# Fitting a nanobody to a TonB C-terminal domain protein

How can one binder satisfy a surface that mixes oily side chains, positively charged arginines and backbone groups available for hydrogen bonding? That is the problem posed by this site on a TonB C-terminal domain-containing protein from an unclassified Sphingopyxis.

Target sequence: MKSGAILMAGMLALMATPGAAQSLAQAPVPKGIPNTWIDIMGAPQEMQDRLIGQRRDIRFTLAVGATGRPTGCTHNGSDALGRDVGALTCEQAMRRARFTPAADAAGNPVAGQWSGRAVWCYGDSCLHR

Starting nanobody: QVQLQESGGGLVQAGGSLRLSCAASGSTSSINAVDWDRQAPGKQRELVATITKGGSIKYADSVKGRFTISRDNAKNTVYLQMNSLKPEDTAVYYCNAIEIVSKFFAWYYWGQGTQVTVSS

Predicted structure:
């Protein structure tokens, strides 16, 4: 019977911080300027026409792998237009976003999340809610 | 990029006043509008007030006559003066900045929020 078990994480609530800290010491940090990830000129003409007089605030969340690359994206677009511009936001962010990955307390790269908020709009609707 | 820091929150009795500040740093000349939003526990985030670079101002109906948004361009700071506070004003208050990036696209920056608690 081996006593290295005294170090078992499951035995004591006291953790002298066996370096296996699960809390993030560092969230993912974008490389470059995130608002450059979204290319409105690539949006279909039909979508651009639908934005006239409209505003959709798209909150989106990237799952960011330990390599600093996005591995998933979700968004809050809920009506037809919102889902379409939300999907476009995620598509472009998944392609272009790069990060310094999250780090645990020991400084090791780990998976994390990052959130942004993109506003699809036209003219005065970009300033008025 | 733009960083926003809210301050001025706290605990106050009903009928009292607070002034919130939103200090902006970084590429602040690109900001086209600043909003204050709030979110109470269990409720959706709602717009409270907005001020544009050109000086246009809007308020939510629930705060008109009690809250005043203003801007000090020299300090890159937007203020929310909150008077006649009610328990229903209890929320986390968020400052947001809006940058118009292109014809169909704008970007939002936000702060971490400041808690306002109004006791009966």
């Amino acid at each position: 019977m081996k006593s290295g078990a005294i170090l078992m994480a499951g035995m004591l609530a006291l953790m002298a911080t066996p370096g296996a800290a699960q809390s993030l010491a560092q969230a993912p940090v974008p490389k470059g300027i995130p608002n450059t990830w979204i290319d409105i000129m690539g949006a279909p003409q039909e979508m651009q026409d639908r934005l006239i007089g409209q505003r959709r605030d798209i909150r989106f969340t990237l799952a960011v792998g330990a390599t600093g690359r996005p591995t998933g994206c979700t968004h809050n677009g809920s009506d037809a237009l919102g889902r379409d511009v939300g999907a476009l936001t995620c598509e472009q962010a998944m392609r272009r976003a790069r990060f310094t990955p999250a780090a645990d307390a020991a400084g090791n790269p780990v998976a994390g999340q990052w959130s942004g908020r993109a506003v699809w709009c036209y003219g005065d609707s970009c300033l008025h809610r | 990029q733009v960083q926003l820091q809210e301050s001025g929150g706290g605990l106050v009795q009903a009928g009292g006043s607070l002034r919130l500040s939103c200090a902006a740093s970084g590429s602040t000349s690109s900001i086209n509008a600043v909003d204050w939003d709030r979110q109470a526990p269990g409720k959706q985030r709602e717009l409270v007030a907005t001020i544009t670079k050109g000086g246009s101002i809007k308020y939510a109906d629930s705060v008109k006559g009690r809250f005043t948004i203003s801007r000090d361009n020299a300090k890159n700071t937007v203020y929310l003066q909150m008077n006649s506070l009610k328990p229903e004003d209890t929320a986390v208050y968020y400052c947001n900045a809006i940058e118009i990036v292109s014809k169909f696209f704008a970007w939002y920056y936000w702060g971490q929020g400041t808690q306002v608690t109004v006791s009966s």

All structures and outcomes here come from computation, with nothing measured in the laboratory. Residues are numbered sequentially along each chain, not by an antibody scheme. Every substitution is in the nanobody, and each variant is compared with the baseline, the best design so far.

## 1. D35Y/N96S/W107V

Problem: In CDR1, D35 forms a salt bridge with target R129. In CDR3, N96 grazes target R117 and R129, while W107 rests against target P34, N35, F60 and A118. What does D35Y/N96S/W107V do?

Solution: The variant comes out behind in the prediction, and it cannot be placed reliably on the target. Valine probably covers too little of the tryptophan's patch, though the three substitutions are not separated.

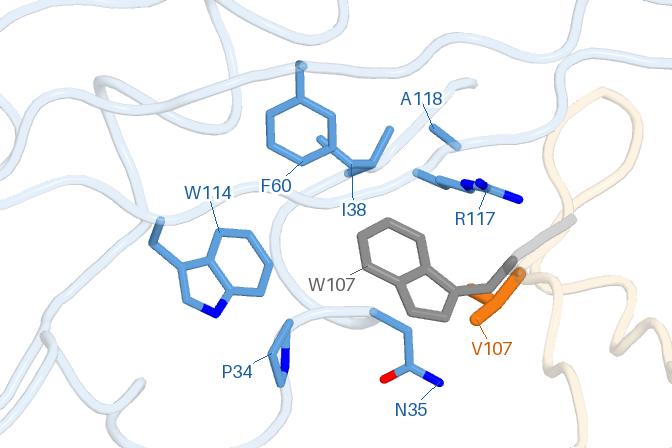
W107V near target P34, N35, F60 and A118, with the old side chain gray, the new one orange and target residues blue. The close-ups each come from a single predicted structure, whose polar contacts are dashed; a bond that most other predictions lack is treated as absent in the text.

## 2. F104M/F105S/Y108R/Y109I

Problem: Along CDR3, F104 contacts target I40, Q48, L51 and Y122, and F105 contacts target I38, A118 and W120. Y108 hydrogen-bonds to target R55 and R129, while Y109 brushes target N35. How does F104M/F105S/Y108R/Y109I fare?

Solution: It is expected to be a weaker binder. No dependable pose emerges, but removing four rings and adding positive charge near target arginines could both contribute.

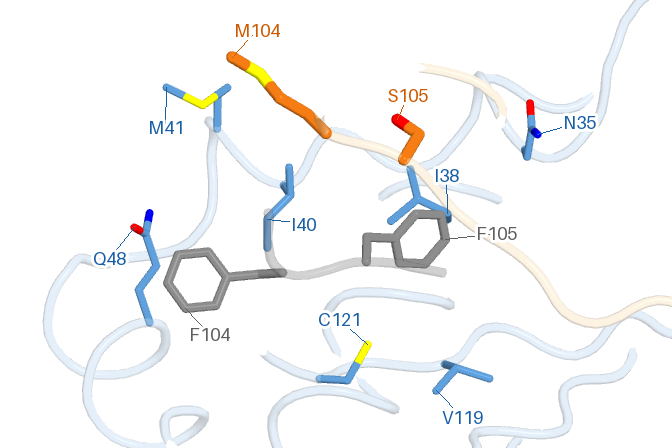
F104M/F105S overlaid on the baseline pose, near target I38, I40 and Q48.

## 3. F104R/F105W/Y108R

Problem: Besides their side-chain contacts, F104 and Y108 make backbone hydrogen bonds with target C121 and R117, respectively. F105 lies against target W120. What follows from F104R/F105W/Y108R?

Solution: By the model, this variant is less likely to bind. Its placement is uncertain. Two added arginines plausibly suit an arginine-rich site poorly, and the larger tryptophan's role is unknown.

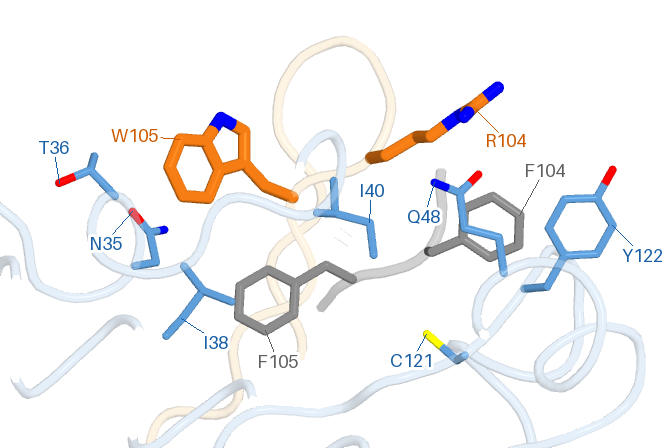
F104R/F105W overlaid on the baseline pose, near target I38, I40, Q48 and Y122.

## 4. V34M/I100F/F105L

Problem: V34 in CDR1 has no lasting target contact. In CDR3, I100 touches target C126 and L127, and F105 meets target I38, A118 and W120. What happens with V34M/I100F/F105L, which keeps all three hydrophobic?

Solution: The combination is predicted to be harmful. With no trustworthy pose, the cause stays open, although shape may matter as well as hydrophobicity.

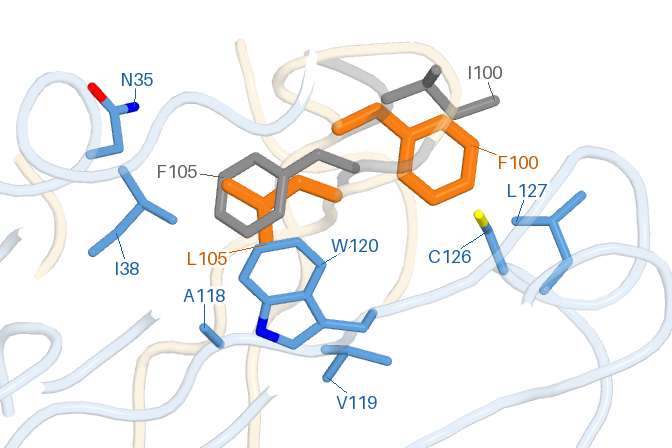
I100F/F105L with target I38, W120, C126 and L127.

## 5. I98L

Problem: I98 in CDR3 only skims target C126. Does moving its side-chain branch, through I98L, matter?

Solution: I98L is predicted to be helpful and enters the baseline. L98 lightly touches target R55, V119, C126 and H128, and nanobody F105 gains contact with target I40. Branching farther from the backbone may let the loop settle more comfortably.

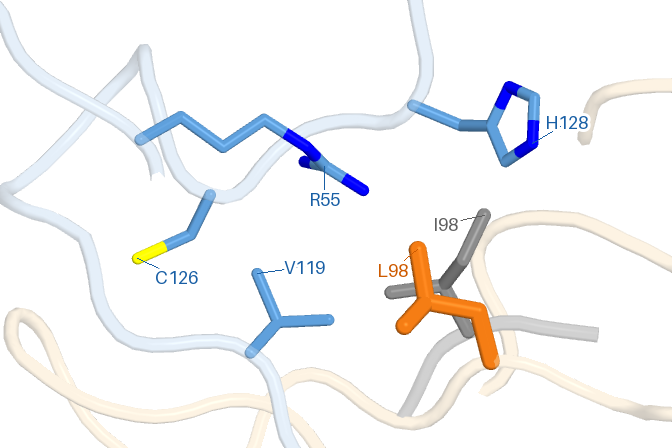
I98L with target R55, V119, C126 and H128.

## 6. T28V/K103Q/A106G

Problem: T28 in CDR1 has no regular partner on the target. In CDR3, K103 leans on target Y122 and bonds backbone to backbone with target G123, as A106 does with target V119. What is the effect of T28V/K103Q/A106G?

Solution: The variant comes out ahead in the prediction, and all three substitutions carry forward. Q103 stays against target Y122 and hydrogen-bonds to it, while G106 keeps the backbone bond. The new hydrogen bond, one less positive charge or glycine's flexibility could each be responsible.

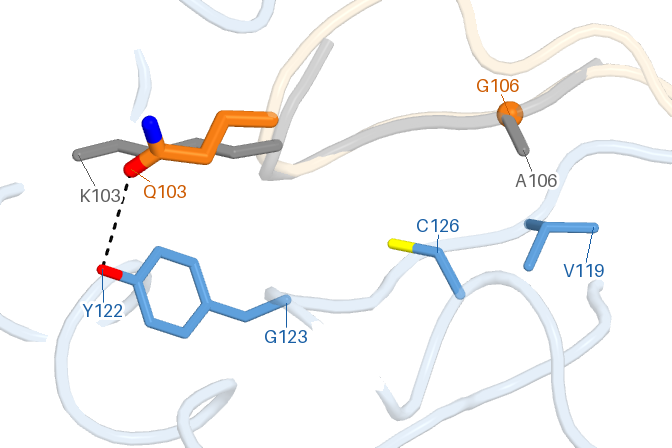
K103Q/A106G with target V119, Y122 and G123.

## 7. I100T/F104M/G106A

Problem: I100 sits against target C126 and L127, F104 covers the patch around target I40 and Y122, and G106 pairs with the backbone of target V119. Where does I100T/F104M/G106A leave the design?

Solution: It is far less likely to bind, by the model, and has no reliable pose. Lost hydrophobic packing at 100 and 104 is one possible cause, and the restored methyl group at 106 is another.

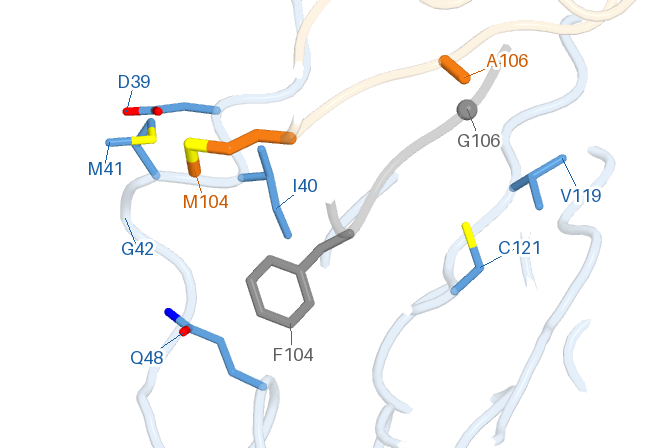
F104M/G106A overlaid on the baseline pose, near target I40, Q48, V119 and C121.

## 8. W107F

Problem: In the baseline, W107 spans target P34, N35, F60, W114 and A118. How does W107F, an exchange of aromatic side chains, compare?

Solution: A much weaker binder is expected, and the model finds no convincing arrangement. This single substitution suggests that aromatic character is insufficient here and that the patch needs tryptophan's broad double ring.

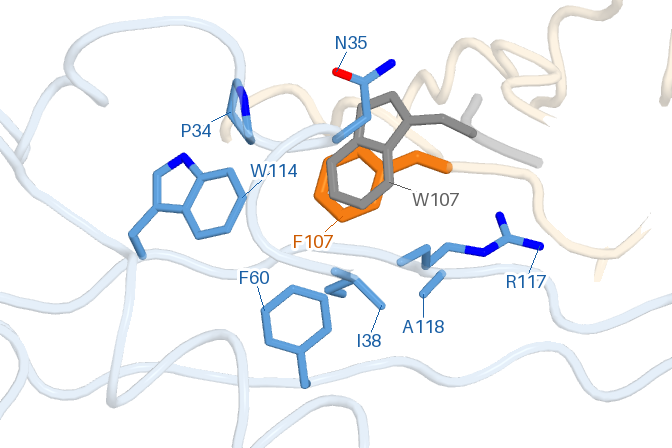
W107F with target P34, N35, F60, W114 and A118.

## 9. L98I

Problem: L98 makes glancing contacts with target R55, V119, C126 and L127. What does the reversal L98I do in this baseline?

Solution: It falls far behind in the prediction, with no secure pose. This agrees with variant 5 in favoring leucine. Such light contacts do not explain so large an effect, which may instead involve loop shape.

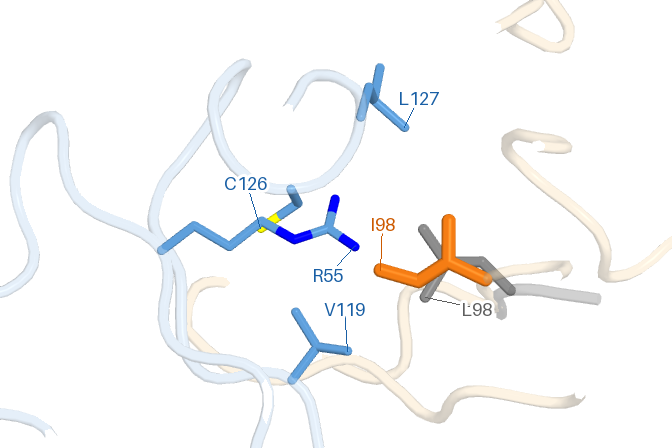
L98I with target R55, V119, C126 and L127.

## 10. G106S

Problem: G106 meets target V119 through a backbone hydrogen bond. What comes of adding a small polar side chain with G106S?

Solution: The substitution is predicted to be very harmful. The resulting contacts are uncertain, but serine may crowd the paired backbones or restrict a conformation that glycine adopts easily.

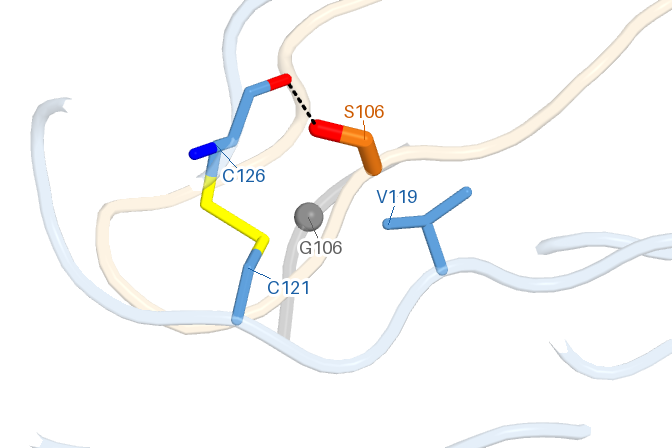
G106S with target V119, C121 and C126.

## 11. L98I/G106S/W107F/Y108E

Problem: Y108 hydrogen-bonds to target R55 and lies across target R117 and V119. L98 and G106 also meet target V119, and W107 covers the patch around target F60. How does L98I/G106S/W107F/Y108E perform?

Solution: The model rates it much less likely to bind and cannot position it with confidence. Glutamate might complement the target's arginines, but it accompanies three substitutions that are each predicted to be harmful, so its own effect is hidden.

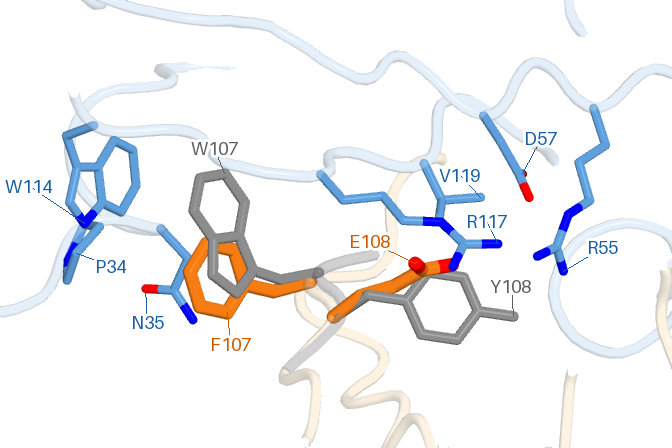
W107F/Y108E overlaid on the baseline pose, near target P34, N35, R55 and R117.

## 12. D35Y/N96E/F104Y/F105I

Problem: D35 pairs with the charge of target R129, and N96 only just reaches target R117 and R129. F104 touches target I40, Q48, L51 and Y122, and F105 touches target I38, I40, A118 and W120. What does D35Y/N96E/F104Y/F105I do?

Solution: It is expected to be a stronger binder and becomes the baseline. E96 forms salt bridges with target R117 and R129. Y35 rests on target R129 and hydrogen-bonds to the backbone of target L127. Y104 adds a hydrogen bond to target Q48, and I105 contacts target D39 and W120.

Elsewhere, nanobody L98 and Y108 gain packing, while D37 loses a salt bridge to target R117 and W107 loses touch with target W114. Charge pairing at 96 is a plausible source of the gain, but is not isolated.

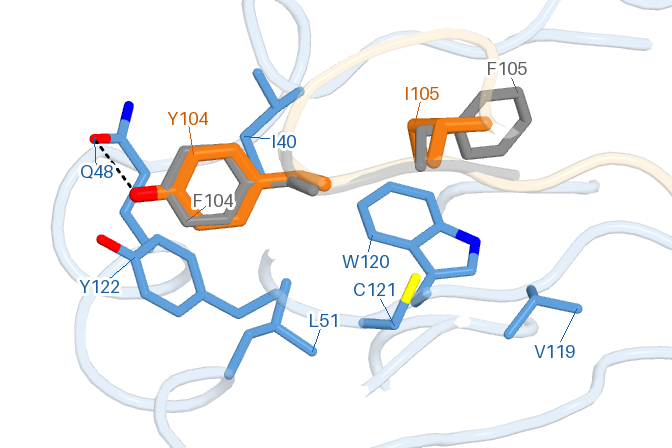
F104Y/F105I with target I40, Q48, W120 and Y122.

## 13. V28T/Y104F/I105F

Problem: V28 makes no consistent target contact, Y104 hydrogen-bonds to target Q48, and I105 touches target D39 and W120. What if V28T/Y104F/I105F restores the original residues?

Solution: The prediction puts this variant behind. F104 lacks the hydrogen bond to target Q48 and the contact with target I40, while F105 returns to target I38, A118 and W120. Touching more residues at 105 evidently does not guarantee a gain.

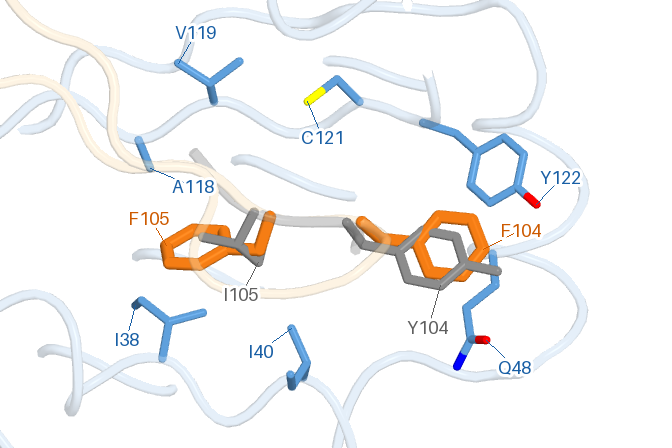
Y104F/I105F with target I38, I40, Q48 and A118.

## 14. E96N/Y104F/I105F

Problem: E96 bridges target R117 and R129, with Y104 against target Q48 and I105 against target W120. How does E96N/Y104F/I105F compare?

Solution: Weaker binding is expected. N96 loses the salt bridges, and F104 loses the bond to target Q48. Nanobody Y108 leaves target D57, although W107 regains target W114. The lost charge may matter, but so may the two reversals shared with variant 13.

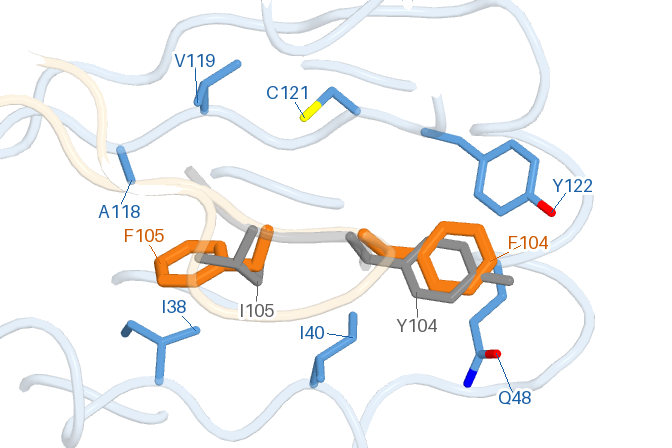
Y104F/I105F with target I38, Q48, A118 and Y122.

## 15. Y104F

Problem: Y104 lies against target I40, Q48, L51 and Y122 and hydrogen-bonds to that glutamine. What does removing its hydroxyl with Y104F do alone?

Solution: The substitution is predicted to be harmless but no real help, so the baseline keeps Y104. Phenylalanine preserves the packing and the backbone bond with target C121, suggesting that the hydroxyl adds little. The setbacks in variants 13 and 14 therefore probably stem from their other substitutions, with I105F the common suspect.

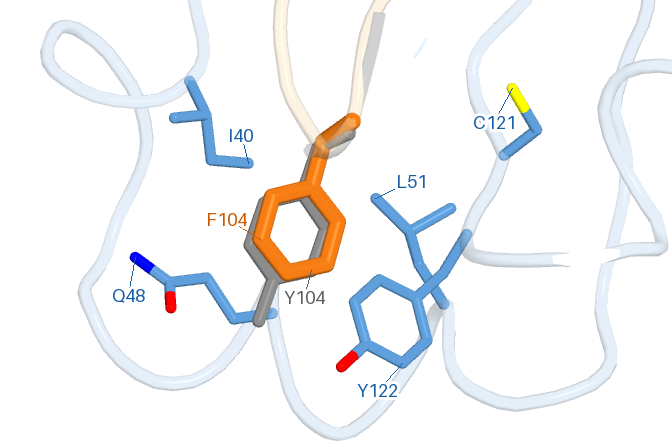
Y104F with target I40, Q48, L51 and Y122.

## 16. Y35D

Problem: Y35 lies against target R129 and hydrogen-bonds to the backbone of target L127. What happens when Y35D restores aspartate?

Solution: By the model, the variant is more likely to bind, and it becomes the baseline. D35 regains its salt bridge with target R129, whose backbone now hydrogen-bonds to nanobody K58. E96 switches from target R129 to target R59, W110 gains target S115, and Y108 loses target D57. The acids may now be better distributed among the arginines, and variant 12 probably advanced despite D35Y.

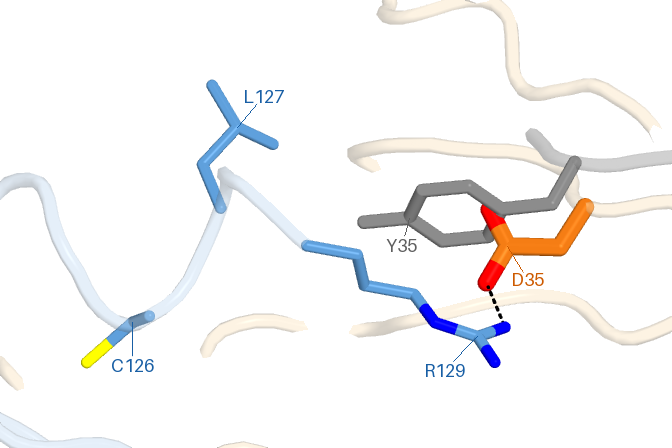
Y35D with target C126, L127 and R129.

## The resulting design

Variant 16 is the best overall. It carries T28V/N96E/I98L/K103Q/F104Y/F105I/A106G and comes out far ahead of the start in the prediction, with a confidently modelled interface.

Final nanobody: QVQLQESGGGLVQAGGSLRLSCAASGSVSSINAVDWDRQAPGKQRELVATITKGGSIKYADSVKGRFTISRDNAKNTVYLQMNSLKPEDTAVYYCEALEIVSQYIGWYYWGQGTQVTVSS

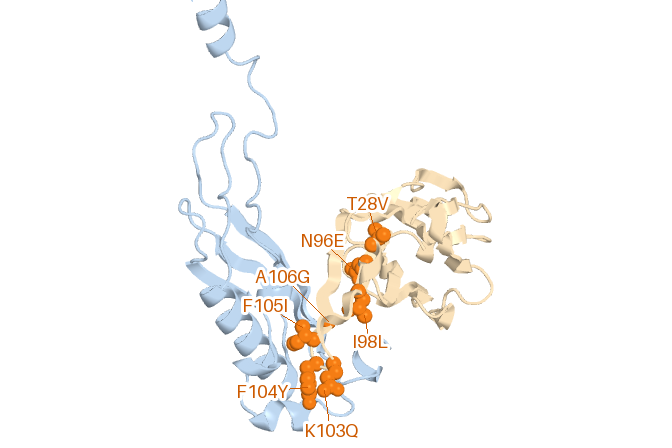
The final complex, with the target pale blue, the nanobody pale orange and side chains that differ from the start as orange spheres.

## What this target wants from a binder

The predictions favor a CDR3 whose backbone at 104, 106 and 108 pairs with target C121, V119 and R117. Single substitutions support tryptophan over phenylalanine at 107, glycine over serine at 106, and leucine over isoleucine at 98. Either tyrosine or phenylalanine serves at 104. Isoleucine at 100 and 105, glutamine at 103 and tyrosine at 108 also belong to the favored interface, though they are tested only in combinations.

Around that loop, the predictions favor acids: nanobody D35, D37 and E96 together engage target R59, R117 and R129. They argue against trading D35 for tyrosine and, less directly, against adding arginines at 104 or 108. Above all, they caution against treating similar side chains as interchangeable at 98, 106 and 107, where small chemical changes bring large predicted losses.